The binder covered a surface made mostly of β-strands, with a helix at one edge and a few loops, on an ACT domain protein from Eubacteriales. The binder was a nanobody, numbered here sequentially along its chain. All structures and binding changes were computed, and none was measured experimentally.

Target: MIVKQVTVSLENRMGSLEEILKVLADNDINLTAINLADAGKEGVFRMMASEPEKAQEVLSEKGIPVTLVDVICIRVSHAVGSLYKAMKVLHEGGINVDYMYAFANGDDASAVMKCQDLEKAIQLLEDHEMSVFNLEDVYKYL

Starting nanobody: EVQLVESGGGVVQPGGSLRLSCVASRISLSVDGMAWYRQTPGNQRDWLATIQNDGTTFYADSVKGRFTVSRDNAKNTVYLQMNSLRPEDTALYYCRDLDFGYWGQGTLVTVSS

Co-folded model of the target and the binder:
């Protein structure tokens, strides 16, 4: 199921990440997954948040550039080669994965994944009996 | 490789208008949120406006009511309509893909009498 990632621009200065996290905490918004990418003069902070639309609103009110991005969350078995198998399925189906990062869901291993055609990615993974989290399952851990 | 190319900058008198364009290649603007920024020498880049993939927009207080961000997905282009321009709007204007963090090269806007 397609879910919303919160993506925030980080100024390349001390305390920028702390300021964002404070705004989210002050508004009772929990995070279960994060990815920090360095993009030169400003970084990109990607997160799975309990209330993504609220996160966007409160951060935008502070002048912090925020967008919501469509992503999927996939379950990654602890069995050897599980991630490779999932990536092979996607590659053979013509899906290029733009990025992926860990998603905490209790004791299970999972990942947030972005690509250009998420509906096709979901279909390919499900056709090969691979687990894609539905919206309700994602929010259980938030 | 992803490229963002801004255009439409120039010299304009106070109170005038300009429309900036940002054309993207190798990414679809219908998928990612895009933003406009500006920068004066010696200062960091200031965020101005965001347009999401669903068309929702956000504006910095300094430009709200004067600037409008929009998009044309068929042309893979984002626009910034700037009205009621002031000398303090003089800057280098950039577009940015907010999810990957790519920047354009910038287009210069000069507001002077």
């Amino acid at each position: 199921m397609i879910v919303k990632q919160v993506t925030v621009s980080l100024e390349n200065r001390m305390g920028s990440l702390e300021e964002i996290l404070k705004v989210l905490a002050d508004n009772d918004i929990n995070l279960t997954a994060i990815n920090l990418a360095d993009a030169g003069k400003e970084g990109v902070f990607r997160m799975m948040a309990s209330e993504p639309e609220k996160a966007q609103e409160v951060l935008s009110e502070k002048g912090i550039p925020v967008t919501l991005v469509d992503v999927i969350c996939i379950r990654v078995s602890h069995a050897v080669g599980s991630l490779y198998k999932a990536m092979k399925v996607l590659h053979e189906g013509g899906i290029n994965v733009d990025y992926m990062y860990a998603f905490a869901n209790g004791d299970d291993a999972s990942a947030v994944m972005k690509c250009q055609d998420l509906e096709k990615a979901i279909q390919l993974l499900e056709d090969h009996e691979m687990s894609v989290f539905n919206l309700e399952d994602v929010y259980k851990y938030l | 490789e992803v490229q963002l190319v801004e255009s439409g900058g120039g010299v304009v008198q106070p109170g005038g208008s300009l429309r900036l364009s940002c054309v993207a290649s190798r990414i679809s603007l219908s998928v990612d949120g895009m933003a406009w920024y500006r920068q004066t020498p010696g200062n960091q880049r200031d965020w101005l406006a965001t347009i999401q993939n669903d068309g929702t927009t956000f504006y910095a207080d300094s430009v709200k009511g004067r600037f409008t961000v929009s998009r044309d997905n068929a042309k893979n282009t984002v626009y910034l309509q700037m009205n009621s321009l002031r000398p303090e709007d003089t800057a280098l204007y950039y577009c940015r893909d907010l999810d990957f963090g790519y920047w354009g090269q910038g287009t210069l806007v000069t507001v002077s009498s």

Round 1 swapped F58Q/R96Q, a large predicted loss. The nanobody's Phe58 (CDR2) had rested against Gln56 and Ser60 on the target helix, while its Arg96 (CDR3) had hydrogen-bonded to target Ser9 and paired with Glu42. Glutamine offers neither ring nor charge. No reliable bound arrangement emerged, and neither swap could be blamed individually.

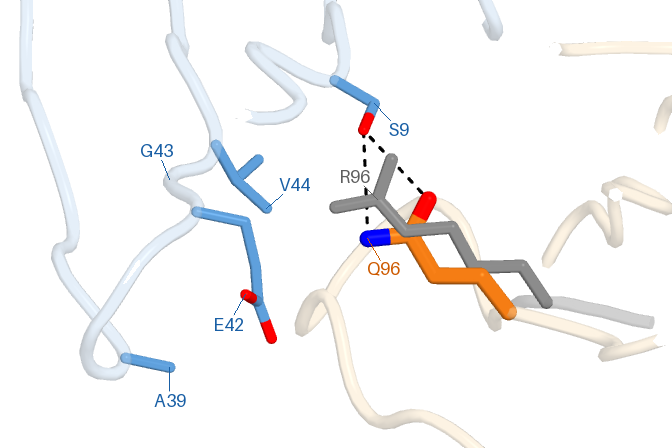
R96Q near target Ser9 and Glu42, with the old side chain gray, the new one orange and target residues blue. These views use one predicted model apiece and draw its polar contacts as dashes; the text follows the consensus of the predictions, so the two can differ.

In round 2, F100H in CDR3 was predicted to be neutral. Phenylalanine had lain against target Asp98 and Tyr99. Histidine hydrogen-bonded to Asp98 but left Tyr99, and the nanobody's Arg96 lost its salt bridge, so gains and losses may have cancelled. The starting design remained the current lead.

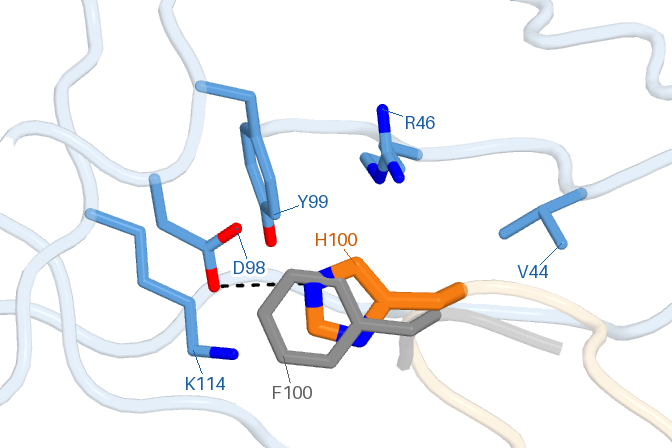
F100H near target Asp98 and Tyr99.

Round 3 tried T56R in CDR2, which was expected to help and was kept. Threonine had made no lasting contact, whereas the longer arginine reached target Gln56 with a hydrogen bond. The nanobody's Gly33 backbone and Gln52 also gained bonds to target Thr67, suggesting a closer fit along that strand.

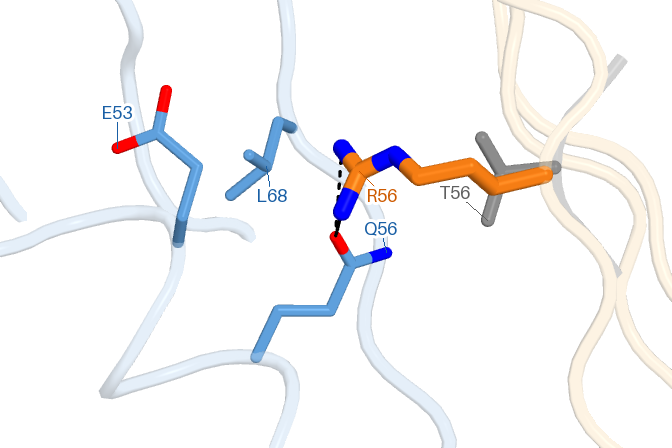
T56R near target Glu53, Gln56 and Leu68.

Round 4, N53V/R56K/D99N, was predicted to be strongly deleterious and was dropped. The nanobody's Asp99 (CDR3) had hydrogen-bonded to target Gln5, Thr7 and Tyr99 and formed a salt bridge with Arg46, but neutral asparagine only grazed the surface. In CDR2, lysine lost the bond to target Gln56, and valine gave up Asn53's faint contacts. Losing the charge at 99 was a plausible cause, though not an isolated one.

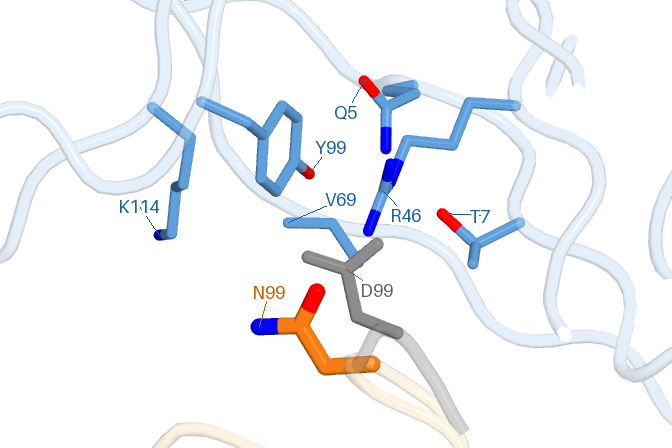
D99N near target Gln5, Thr7, Arg46 and Tyr99.

Round 5 made the single swap D99I, which was expected to hurt badly. No dependable complex was modelled, and the current lead stood. Isoleucine can neither accept side-chain hydrogen bonds nor balance target Arg46, so this polar site appeared to need the carboxylate.

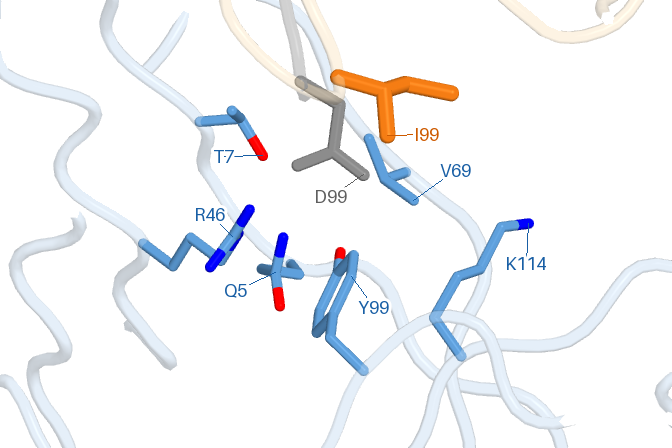
D99I near target Gln5, Thr7, Arg46 and Lys114.

For round 6, I27L/F58N/L98Y gave a large predicted loss and was discarded. The nanobody's Ile27 (CDR1) had only brushed target Gln116, while its Phe58 had covered the helix and its Leu98 (CDR3) had sat on target Thr67. Removing one ring or crowding in another could have mattered, but the model found no trustworthy placement to tell them apart.

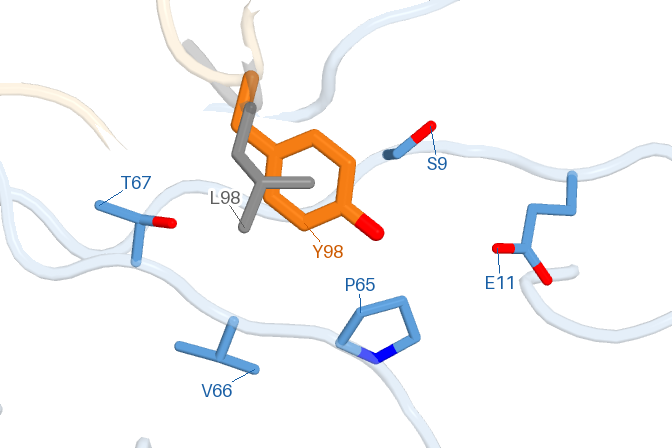
L98Y near target Pro65 and Thr67.

Round 7 paired S28K/D99N, also predicted to be strongly deleterious and not kept. Lysine in CDR1 skimmed target Gln116, as serine had. Asn99 retained its backbone bond to target Arg46 and its bond to Tyr99, but lost the salt bridge and the bonds to Gln5 and Thr7. Matching aspartate's shape without its charge seemed insufficient.

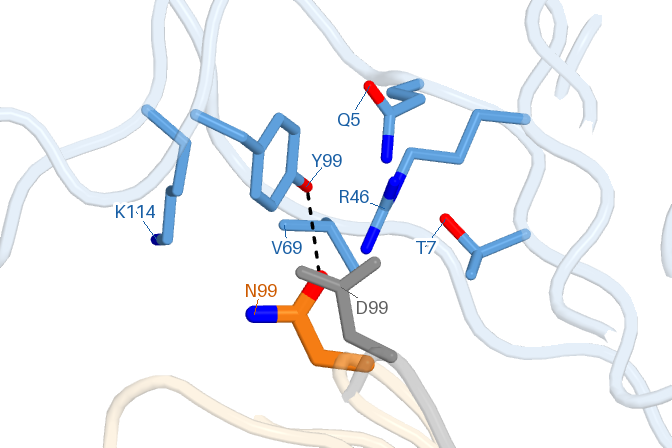
D99N near target Arg46, Val69 and Tyr99.

Round 8 combined D32F/F58L/G101F, which was expected to hurt severely and was set aside. The swaps removed the acid in CDR1 that paired with target Lys114, took the ring off the helix, and added bulk at a CDR3 glycine that had no stable contact. The resulting complex was too uncertain to identify a cause.

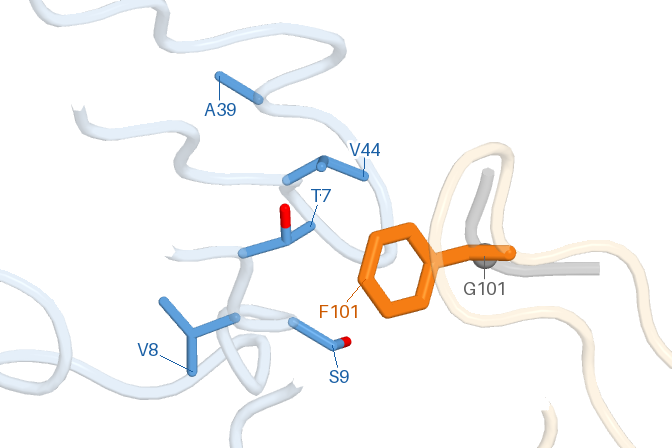
G101F near target Thr7, Ser9 and Val44.

In round 9, S28Y/D32E in CDR1 brought a predicted gain and became the current lead. Tyrosine leaned on target Gln116, which serine had hardly reached. Glutamate kept the salt bridge to target Lys114, and its longer chain packed against Val69, despite approaching the like-charged Asp70. Either added contact could have contributed.

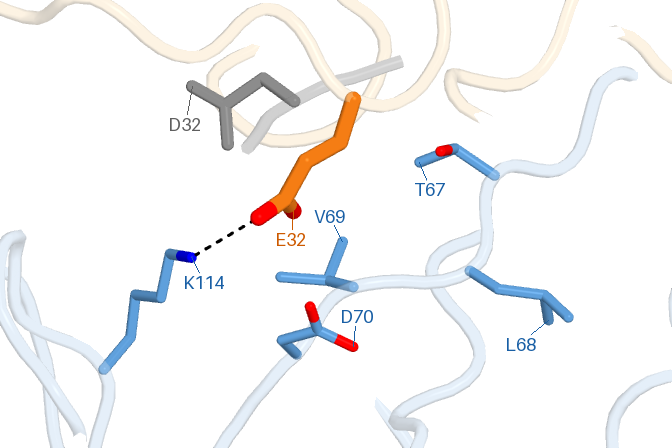
D32E near target Val69, Asp70 and Lys114.

Round 10, F58H/L98M, was a large predicted loss and was rejected. Histidine stayed on the target helix and hydrogen-bonded to Glu57, while methionine covered target Pro65 and Thr67 as leucine had. The nanobody's Asp99 lost its bond to target Thr7 but gained a salt bridge to Lys114. These modest changes did not explain the size of the loss.

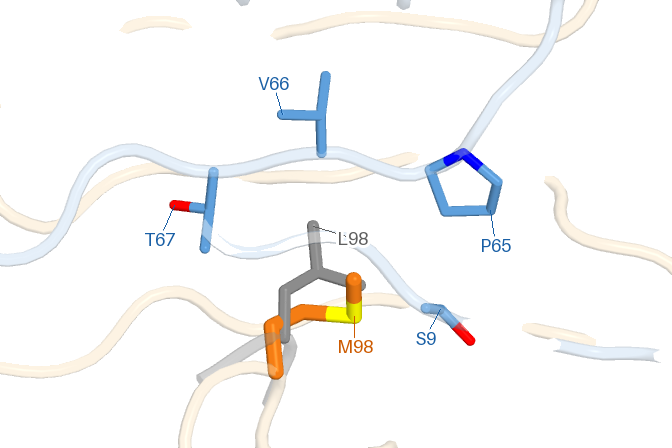
L98M near target Pro65 and Thr67.

Round 11 introduced Y28D/Q52E, predicted to be neutral and not adopted. Aspartate gave up the contact with target Gln116. In CDR2, Glu52 reproduced glutamine's hydrogen bonds to target Gln56, Thr67 and the Leu68 backbone, which probably explained why the added charge was tolerated.

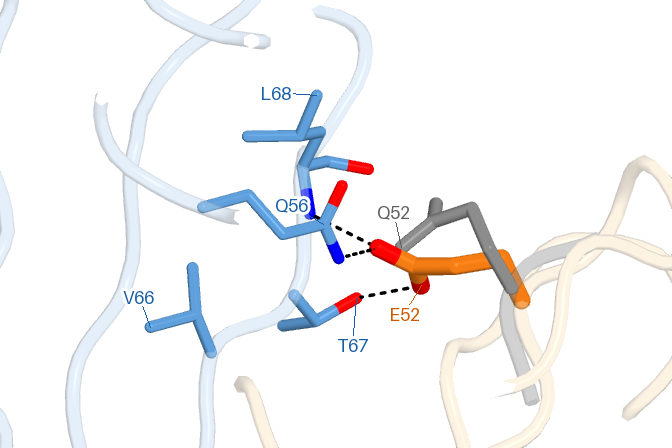
Q52E near target Gln56, Thr67 and Leu68.

Round 12 tested Y28D alone, with no predicted change, and the current lead stayed. The contact with target Gln116 again disappeared, so it seemed dispensable. That pointed to Glu32 as the likelier source of the round 9 gain, although D32E was never tested alone.

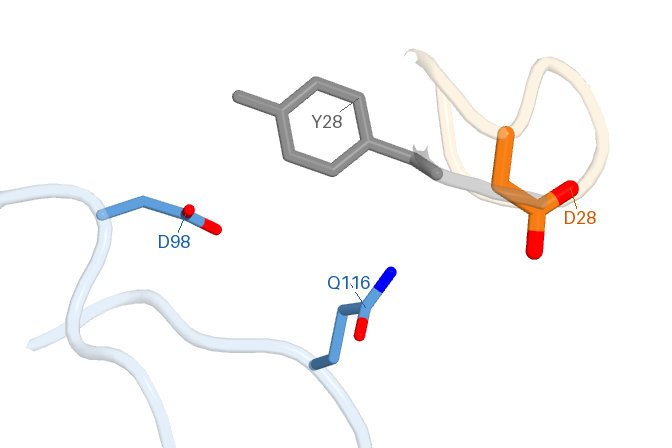
Y28D near target Asp98 and Gln116.

In round 13, F58W/L98A was expected to hurt greatly and was dropped. Tryptophan still met target Gln56 and Ser60 but left Glu57, and alanine kept Thr67 but not Pro65. The nanobody's Gln52 and Arg56 lost their bonds to target Thr67 and Gln56, respectively. A bulkier ring or a smaller aliphatic side chain may have shifted CDR2.

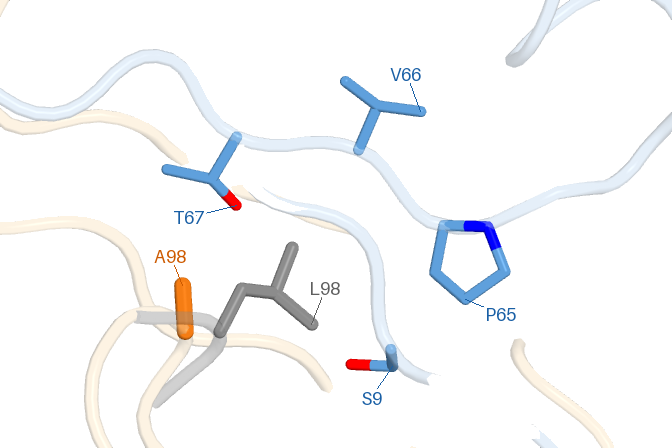
L98A near target Pro65 and Thr67.

Round 14, Y28D/Q52E/F100L, was predicted to be beneficial and became the current lead. The first two swaps behaved as in round 11, where they had been neutral, so F100L made the difference in this background. Leucine packed on target Asp98 and Tyr99 as phenylalanine had, while the nanobody's Asp99 gained a salt bridge to target Lys114. The smaller nonpolar side chain may have let CDR3 settle better.

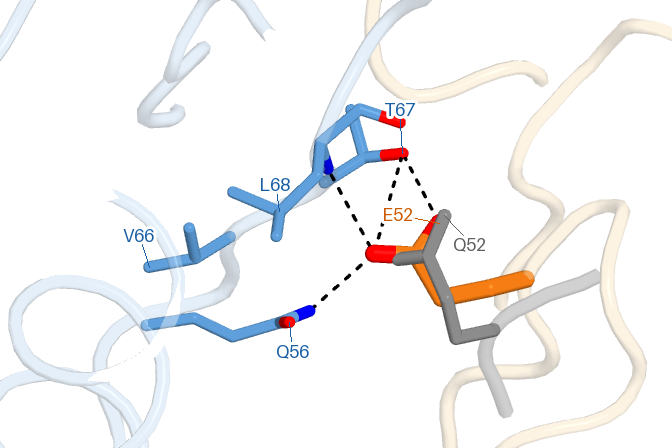
Q52E near target Gln56, Val66, Thr67 and Leu68.

Round 15 tried E52D/L98P/L100S, a large predicted loss that was not kept. The shorter Asp52 held target Gln56 but lost Thr67 and the Leu68 backbone. Proline still touched target Thr67, though it may have constrained CDR3, and serine lost the packing on target Asp98 and Tyr99. New nanobody contacts with target Asp70 and Lys4 apparently did not compensate.

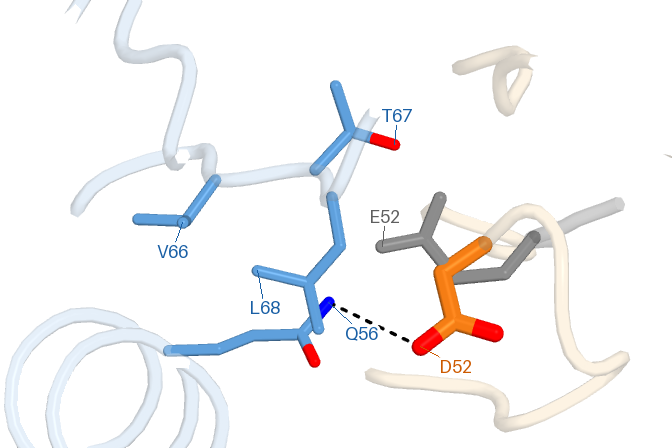
E52D near target Gln56, Thr67 and Leu68.

The best design came from round 14 and differed from the start by S28D/D32E/Q52E/T56R/F100L. It had a confidently modelled interface and a large predicted gain over the starting nanobody.

Final nanobody: EVQLVESGGGVVQPGGSLRLSCVASRIDLSVEGMAWYRQTPGNQRDWLATIENDGRTFYADSVKGRFTVSRDNAKNTVYLQMNSLRPEDTALYYCRDLDLGYWGQGTLVTVSS

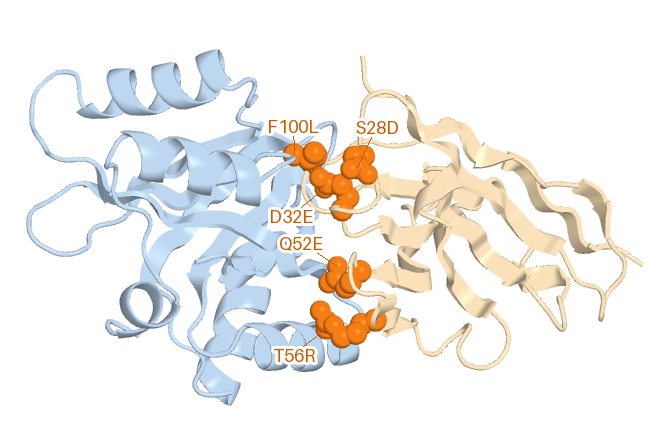
The final complex, with the target pale blue, the nanobody pale orange and side chains that differ from the start as orange spheres.

Most clearly, the predictions favored aspartate at nanobody position 99, among target Gln5, Thr7, Arg46, Tyr99 and Lys114. Every design with a neutral residue there fared far worse. They also favored glutamate at 32 facing target Lys114, arginine at 56 reaching target Gln56, and leucine at 100 against target Asp98 and Tyr99. Position 52 suited glutamine or glutamate, both long enough to bridge the target's helix and strand, while position 28 accepted either tyrosine or aspartate.

The predictions further favored leaving the nanobody's Phe58 on the helix, its Arg96 beside target Ser9 and Glu42, and its Leu98 on target Thr67. Every replacement of these came with a large predicted loss, though always alongside other swaps. The changes to avoid were removing charges that paired with the target and, more tentatively, shortening position 52, placing a small polar residue at 100, or reshaping the nonpolar contacts at 58 and 98.